Engineer: The target is a Uma2 family endonuclease from an unclassified Moorena, possibly just one domain: MPRLPIYSRLGVPEIWCYDSGKLTIYLLQEGEYVEQAKSRVFPELPIQELPSLIERHRADGRRAIRRTVRDWARNYF

The starting binder is a nanobody: QVQLVESGGGLVQPGGSLRLSCAASGFTISSYIMSWVRQAPGEGFEWVSSISDDGGTYDGDSAKGRFTTSRDDAKNTLYLQMSNLQPEDTGVYYCATFWVDPDGGIKVSWGQGTQVTVSS

Modelled complex:
């Protein structure tokens, strides 16, 4: 679980929390974090697809996951 | 460990230019998608641009025709060349990337931001 009051004091613009296969995105708005469905940092990427990509390739290791995410991202650039 | 440090902001007159830098350490920026994001006083965050691992760039509406995103892989540094700056471009500019790790999950990392002020 994110420690939102600490991040708010540091001015962190967007926080991603990934827990139990669920990705939650919090956007800093006027000193408070508001849950969002999409990232403002990567608006062209369907970030909510990342949990399924990672879970399918978890056993394949870090290099395989990185390659899969890179190939996935290239579909949108 | 992983660190992003923005610099190059400052006070500039309308029509002026600035080059922002985002120095990265703890990872190789050419292996990740990087973004520039800004926040004007009292407003929400606005996506400015992104650069892919293969060097392709995508610009938001505010950046098209005026800002150029680039990367120096040898210096592990992301750049935003801004030209024809206007008061509406005033804000804090951040670079960011995201991480995917089998044991660490999905995370986003931010720099501290650098202030750009466009004022006569």
């Amino acid at each position: 679980m994110p420690r939102l009051p600490i991040y708010s004091r540091l001015g962190v613009p967007e926080i991603w929390c990934y827990d139990s296969g669920k990705l939650t995105i919090y956007l800093l708005q006027e000193g408070e974090y508001v849950e969002q469905a999409k990232s403002r940092v990567f608006p062209e990427l369907p970030i909510q697809e990342l949990p399924s990509l990672i879970e399918r390739h978890r056993a394949d290791g870090r290099r395989a996951i990185r390659r899969t995410v890179r190939d996935w991202a290239r579909n949108y650039f | 460990q992983v660190q992003l440090v923005e610099s190059g902001g400052g006070l500039v007159q309308p029509g002026g230019s600035l080059r922002l830098s985002c120095a990265a350490s703890g990872f190789t920026i050419s292996s990740y998608i990087m973004s520039w994001v800004r926040q004007a006083p009292g407003e929400g965050f606005e996506w400015v641009s992104s650069i892919s691992d293969d060097g392709g760039t995508y610009d938001g509406d505010s950046a098209k025709g005026r800002f150029t995103t680039s990367r120096d892989d040898a210096k592990n540094t992301l750049y935003l060349q801004m030209s024809n700056l206007q008061p509406e471009d005033t804000g804090v500019y951040y670079c960011a990337t995201f991480w995917v790790d089998p044991d660490g999950g999905i995370k986003v990392s931010w720099g501290q931001g650098t202030q750009v002020t466009v004022s006569s």

How does it sit?

Analyst: Every structure and binding effect here is computed, and none is measured. Numbering runs sequentially along each chain. The binder's CDR3 lays F98, V100 and I106 on a hydrophobic surface that includes the target's W16, F42, L50 and I54. CDR1 and CDR2 reach the target's C-terminal end, while framework residues F45 and W110 rest on its P13.

Engineer: What about S50T+A96G? The binder's S50 lies against target F77, and A96 grazes V41 and F42.

Analyst: Predicted affinity is essentially unchanged, so the starting design stays. T50 keeps the F77 contact and G96 remains marginal, suggesting that these small changes are tolerated.

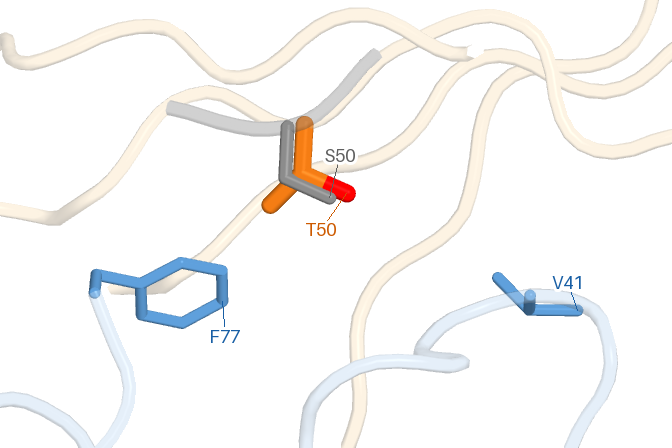
S50T beside target V41 and F77, with the old side chain gray, the new one orange and target residues blue. Each close-up shows one of several predicted models, with close polar atoms joined by dashes; the discussion ignores those that don't recur across predictions.

Engineer: And D53T+D103E+I106F? D53 forms a salt bridge with target R74, D103 brushes R58, and I106 nestles among W16, Y18, L23, L50, P51 and I54.

Analyst: Computed binding goes down. T53 cannot form the salt bridge, E103 finds no steady partner, and F106 loses target L23 and P51. The lost charge or the ring's poorer fit could be responsible.

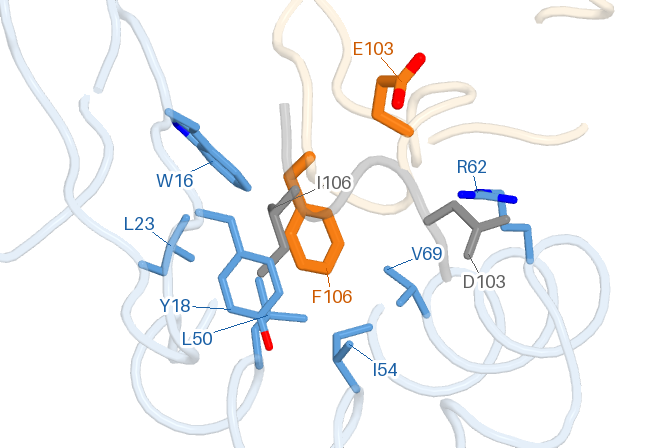
I106F and D103E with target W16, Y18, L23, L50, I54 and R62.

Engineer: Take T97Q+F98S+G105R. F98 contacts target W16, F42, L45, L50 and V69, while T97 skims F42 and G105 skims Y18.

Analyst: Predicted affinity decreases sharply, and no reliable pose emerges. Trading a large hydrophobic side chain for serine at 98 is a plausible cause, though the other substitutions may contribute.

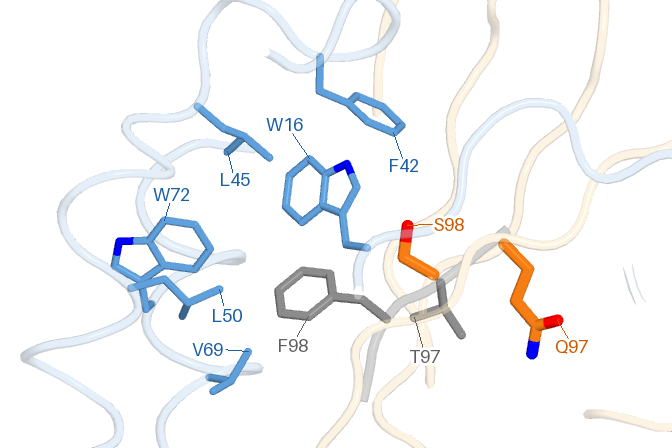
F98S and T97Q with target W16, F42, L45, L50 and V69.

Engineer: How about S50R+Y58I+T97N? S50 touches target F77, Y58 covers E44 and F77, and T97 hardly reaches F42.

Analyst: This step lowers computed binding. R50 gains a salt bridge to target E44 and a hydrogen bond to Y76's backbone, while I58 keeps only F77. Losing the ring may outweigh those gains, but the contacts don't settle it.

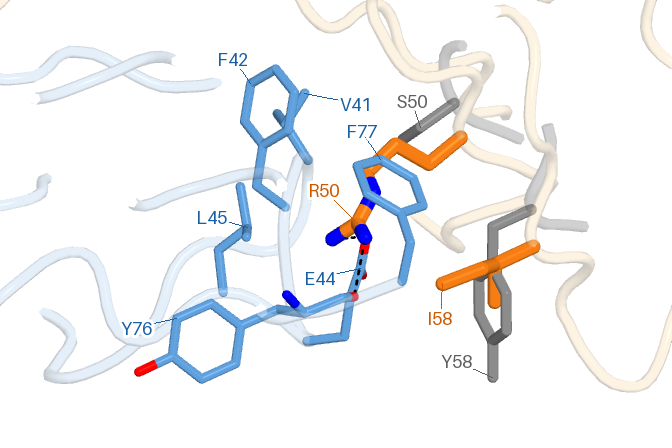
S50R and Y58I with target F42, E44, L45, Y76 and F77.

Engineer: What of D101S+I106R? D101 pairs with target R62, and I106 occupies the hydrophobic patch around W16 and L50.

Analyst: There is a large decrease in predicted affinity, with no dependable pose. Putting a charge into that patch is probably costly, and the salt-bridging aspartate goes too.

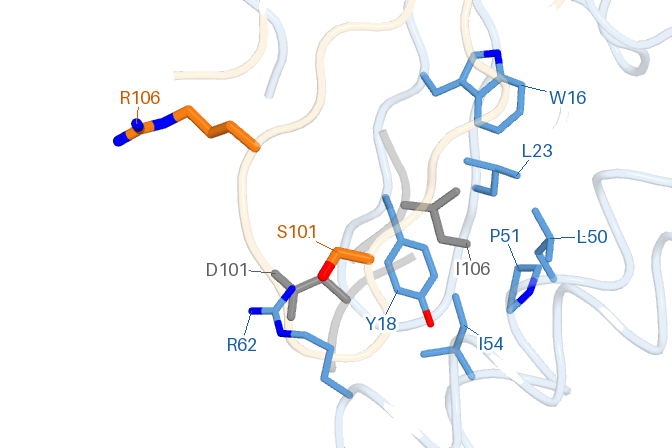
I106R and D101S, laid onto the earlier design's pose, with target W16, Y18, L50, I54 and R62.

Engineer: Consider I33T+F98R+D101E. I33 meets target F42, A73 and F77, F98 lies against W16 and F42, and D101 pairs with R62.

Analyst: Computed binding goes far down, and the binder cannot be placed with confidence. As with serine, a polar side chain at 98 seems ill-suited to its nonpolar surroundings, although neither is tested alone.

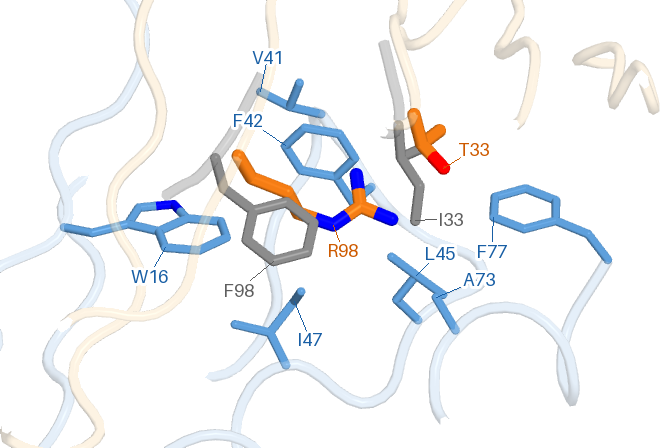
F98R and I33T, laid onto the earlier design's pose, with target W16, F42, L45, A73 and F77.

Engineer: And S31N+Y32H+G105N? S31 has no steady partner, Y32 grazes target R66, and G105 grazes Y18.

Analyst: Predicted affinity increases, making this the best design so far, and all three carry forward. N31 hydrogen-bonds to target R70, and N105 to R58 while resting on Y18. H32 makes no lasting contact. The asparagines likely help by offering hydrogen-bond acceptors to the arginines.

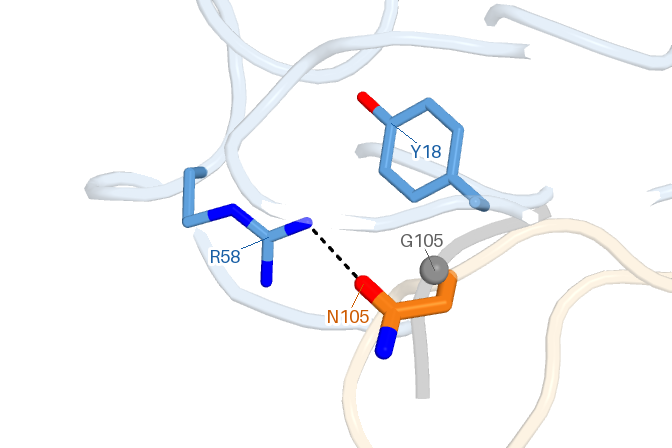
G105N with target Y18 and R58.

Engineer: From there, S50D+S52D+P102F? Both serines touch target F77, S50 now hydrogen-bonds to E44, and P102 brushes R62.

Analyst: Computed binding goes down steeply, and the pose shifts. The aspartates pair with target R67, R70 and R74, F102 stays peripheral, and binder I33 leaves F42, A73 and F77. The new salt bridges apparently come at the expense of hydrophobic packing.

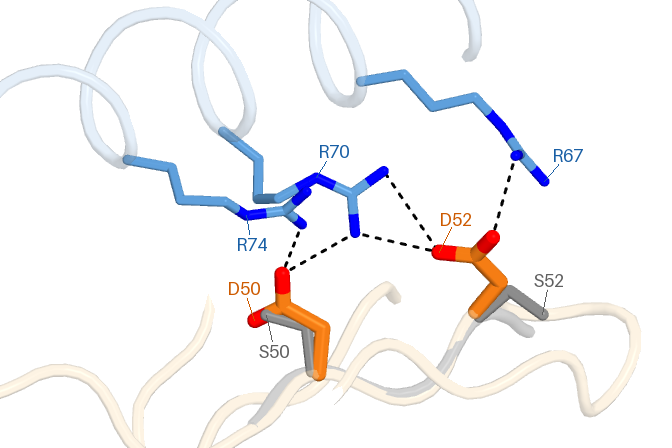
S50D and S52D, with the old binder laid onto the new pose, beside target R67, R70 and R74.

Engineer: What about G56F+F98I? G56 skims target F77, and F98 now contacts W16, F42 and L45.

Analyst: Predicted affinity holds about level, so neither is kept. F56 still hardly meets F77, while I98 retains W16 and F42. Position 98 seems able to do without a ring if it stays hydrophobic.

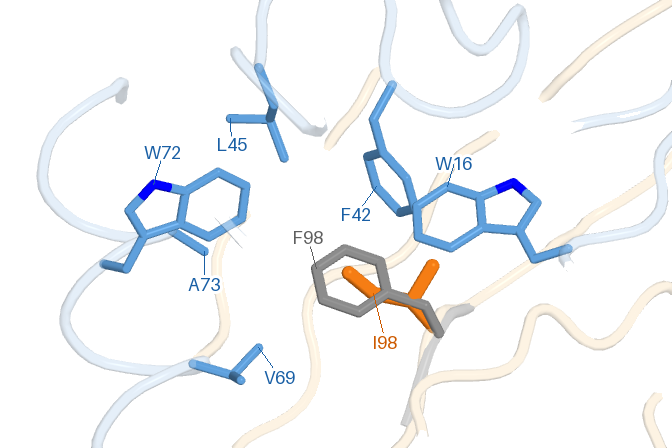
F98I with target W16, F42, L45 and V69.

Engineer: And F98I+V108L? F98 has those same partners, and V108 sits on target I15 and W16.

Analyst: Computed binding goes up, and this becomes the best design so far. I98 again holds W16 and F42, while L108 spans E14, W16 and V41. Since the previous step also contains F98I, leucine's longer reach is the likelier source of the gain.

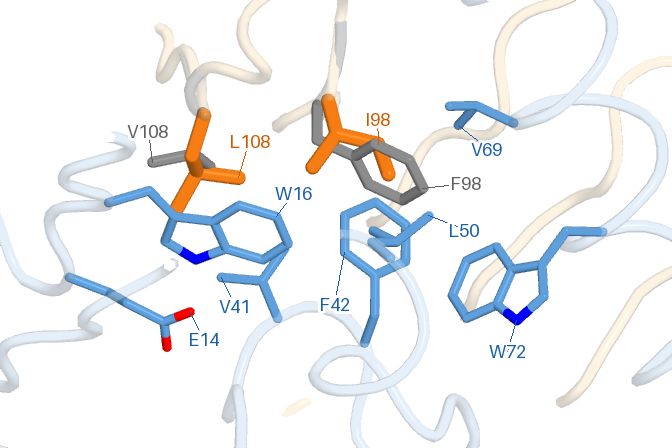
F98I and V108L with target E14, W16, V41 and F42.

Engineer: Building on that, M34L+Y58F+W99I? M34 grazes target F42, Y58 covers E44, Y76 and F77, and W99 has no steady contact.

Analyst: Predicted affinity increases, so all three join the best design so far. F58 keeps the same partners, and L34 and I99 have only glancing contacts. However, binder N31 and H32 gain hydrogen bonds to target R66. The loops may settle better, but no single substitution can be credited.

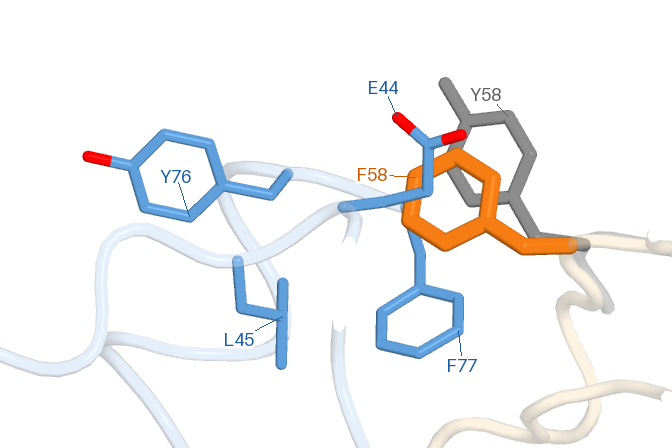
Y58F with target E44, L45, Y76 and F77.

Engineer: How about S50G+V100N+L108I? S50 touches target F77, V100 lies on I65 and R66, and L108 meets E14, W16, V41 and F42.

Analyst: A large drop in computed binding follows. G50 nearly loses F77, N100 gains a hydrogen bond to R66 but leaves I65, and I108 loses E14 and F42. Thinner packing at several sites is the likely cost.

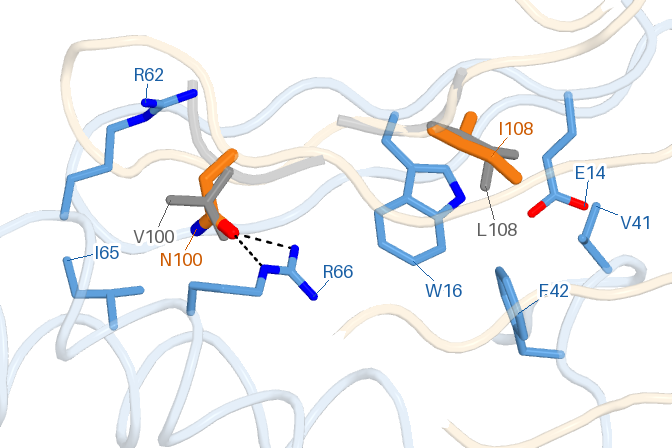
L108I and V100N with target E14, W16, V41, F42, I65 and R66.

Engineer: Take I33Q+L34I+I106L. I33 contacts target F42 and A73, L34 brushes F42, and I106 fills the patch around W16 and L50.

Analyst: Predicted affinity hardly moves, and none is kept. Q33 preserves both contacts and adds F77, I34 stays marginal, and L106 loses only L23. A similarly sized aliphatic side chain seems acceptable at 106.

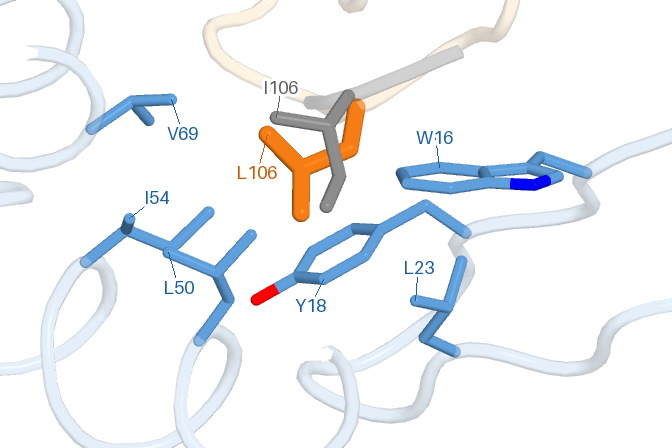
I106L with target W16, Y18, L23, L50 and I54.

Engineer: And H32W+G56I? H32 hydrogen-bonds to target R66, and G56 skims F77.

Analyst: Computed binding goes down. W32 spreads over R66, V69 and R70, and I56 reaches F77, but H32's hydrogen bond disappears, as do N31's to R66 and R70. The added bulk seems a poor exchange for those polar contacts.

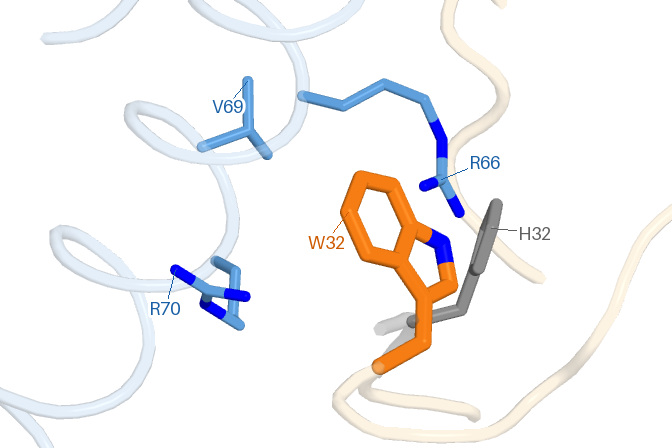
H32W with target R66, V69 and R70.

Engineer: What of I98L+N105F+L108V? I98 lies on target W16 and F42, N105 hydrogen-bonds to R58, and L108 stretches from E14 to F42.

Analyst: Predicted affinity decreases greatly. L98 keeps W16 and F42 but loses a backbone hydrogen bond to R66. F105 rests on R58 without bonding to it, and V108 reaches only W16. These losses probably add up.

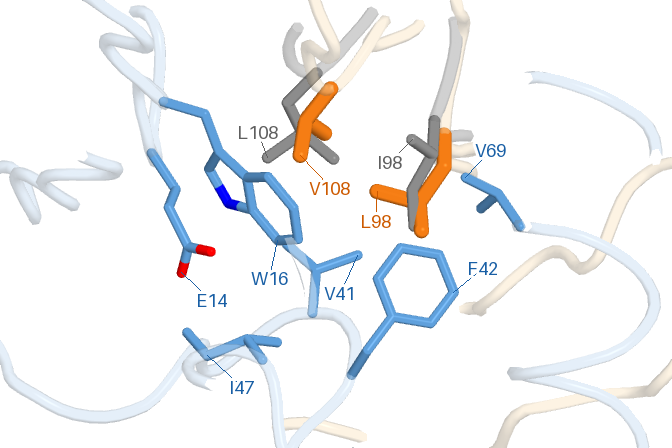
I98L and L108V with target E14, W16, V41 and F42.

Engineer: Consider D53E+F58Y+L108V. D53 pairs with target R74, F58 covers E44, Y76 and F77, and L108 contacts E14, W16, V41 and F42.

Analyst: Here computed binding goes down. E53 keeps the salt bridge and Y58 hydrogen-bonds to Y76's backbone, but V108 retreats to I15 and W16. That points toward leucine's reach mattering, without isolating it.

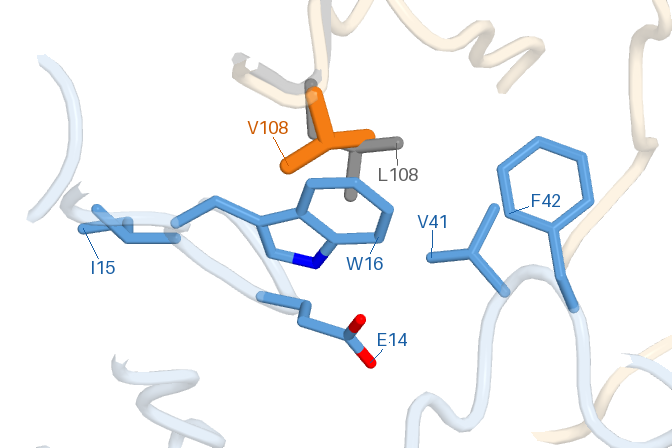
L108V with target E14, I15, W16, V41 and F42.

Engineer: How about L34R+S50N+A96L? L34 grazes target F42, S50 touches F77, and A96 grazes V41 and F42.

Analyst: The decrease in predicted affinity is large. N50 keeps F77 and L96 presses on V41 and F42, but R34 finds no partner, and binder N31 and H32 lose their hydrogen bonds to R66 and R70. Position 34 usually faces a nanobody's core, so arginine there may unsettle CDR1.

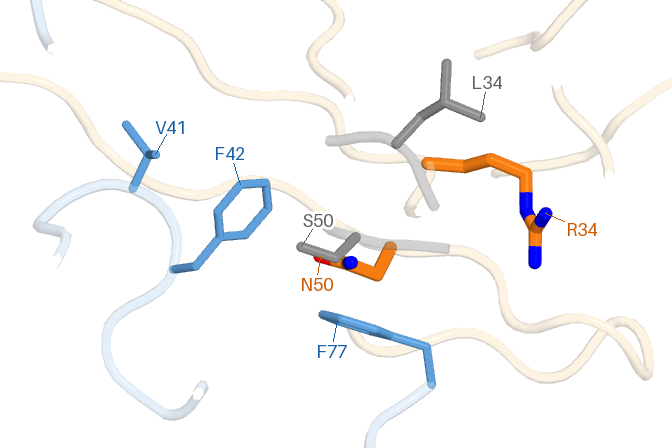
S50N and L34R with target V41, F42 and F77.

Engineer: And D53E+I106Y? D53 meets target R70 and R74, and I106 contacts W16, Y18, L23, L50 and I54.

Analyst: Computed binding goes down sharply. E53 retains the salt bridge, but Y106 leaves Y18, L23 and L50 for I65 and V69, and CDR1 loses hydrogen bonds to R66. The ring probably fits the patch poorly, consistent with the earlier step containing F106.

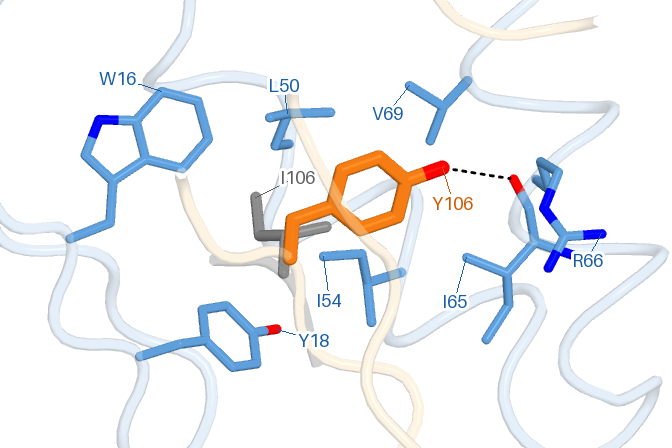
I106Y with target W16, Y18, L50, I54, I65 and V69.

Engineer: Which design comes out best overall?

Analyst: The one carrying S31N+Y32H+M34L+Y58F+F98I+W99I+G105N+V108L. Its predicted affinity is far above that of the start, and its interface is modelled with confidence.

Its sequence is: QVQLVESGGGLVQPGGSLRLSCAASGFTISNHILSWVRQAPGEGFEWVSSISDDGGTFDGDSAKGRFTTSRDDAKNTLYLQMSNLQPEDTGVYYCATIIVDPDGNIKLSWGQGTQVTVSS

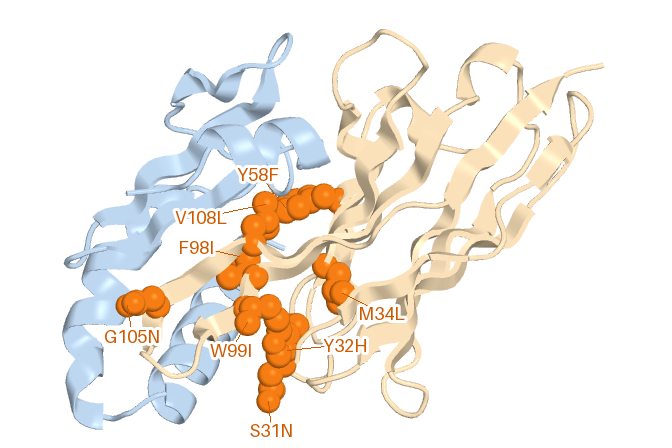
The final complex, with the target pale blue, the binder pale orange and side chains that differ from the start as orange spheres.

Engineer: What does this target want from a binder?

Analyst: The predictions favor aliphatic CDR3 side chains on the hydrophobic surface around its W16: isoleucine at 98, where phenylalanine also serves, valine at 100, isoleucine or leucine at 106, and leucine at 108. Binder S35 and W110, never varied, hydrogen-bond to the target's backbone alongside.

Around that core, they favor polar partners for the target's arginines: N31 for R70, H32 for R66, D53 for R74 and N105 for R58. Near target F77, they favor a small residue at 50 and a ring at 58.

Since substitutions come in groups, the warnings are inferences. The predictions argue against polar side chains at 98 or 100, charge or rings at 106, valine or isoleucine in place of L108, tryptophan at 32, arginine at 34, and charges at 50 and 52, even when they form new salt bridges.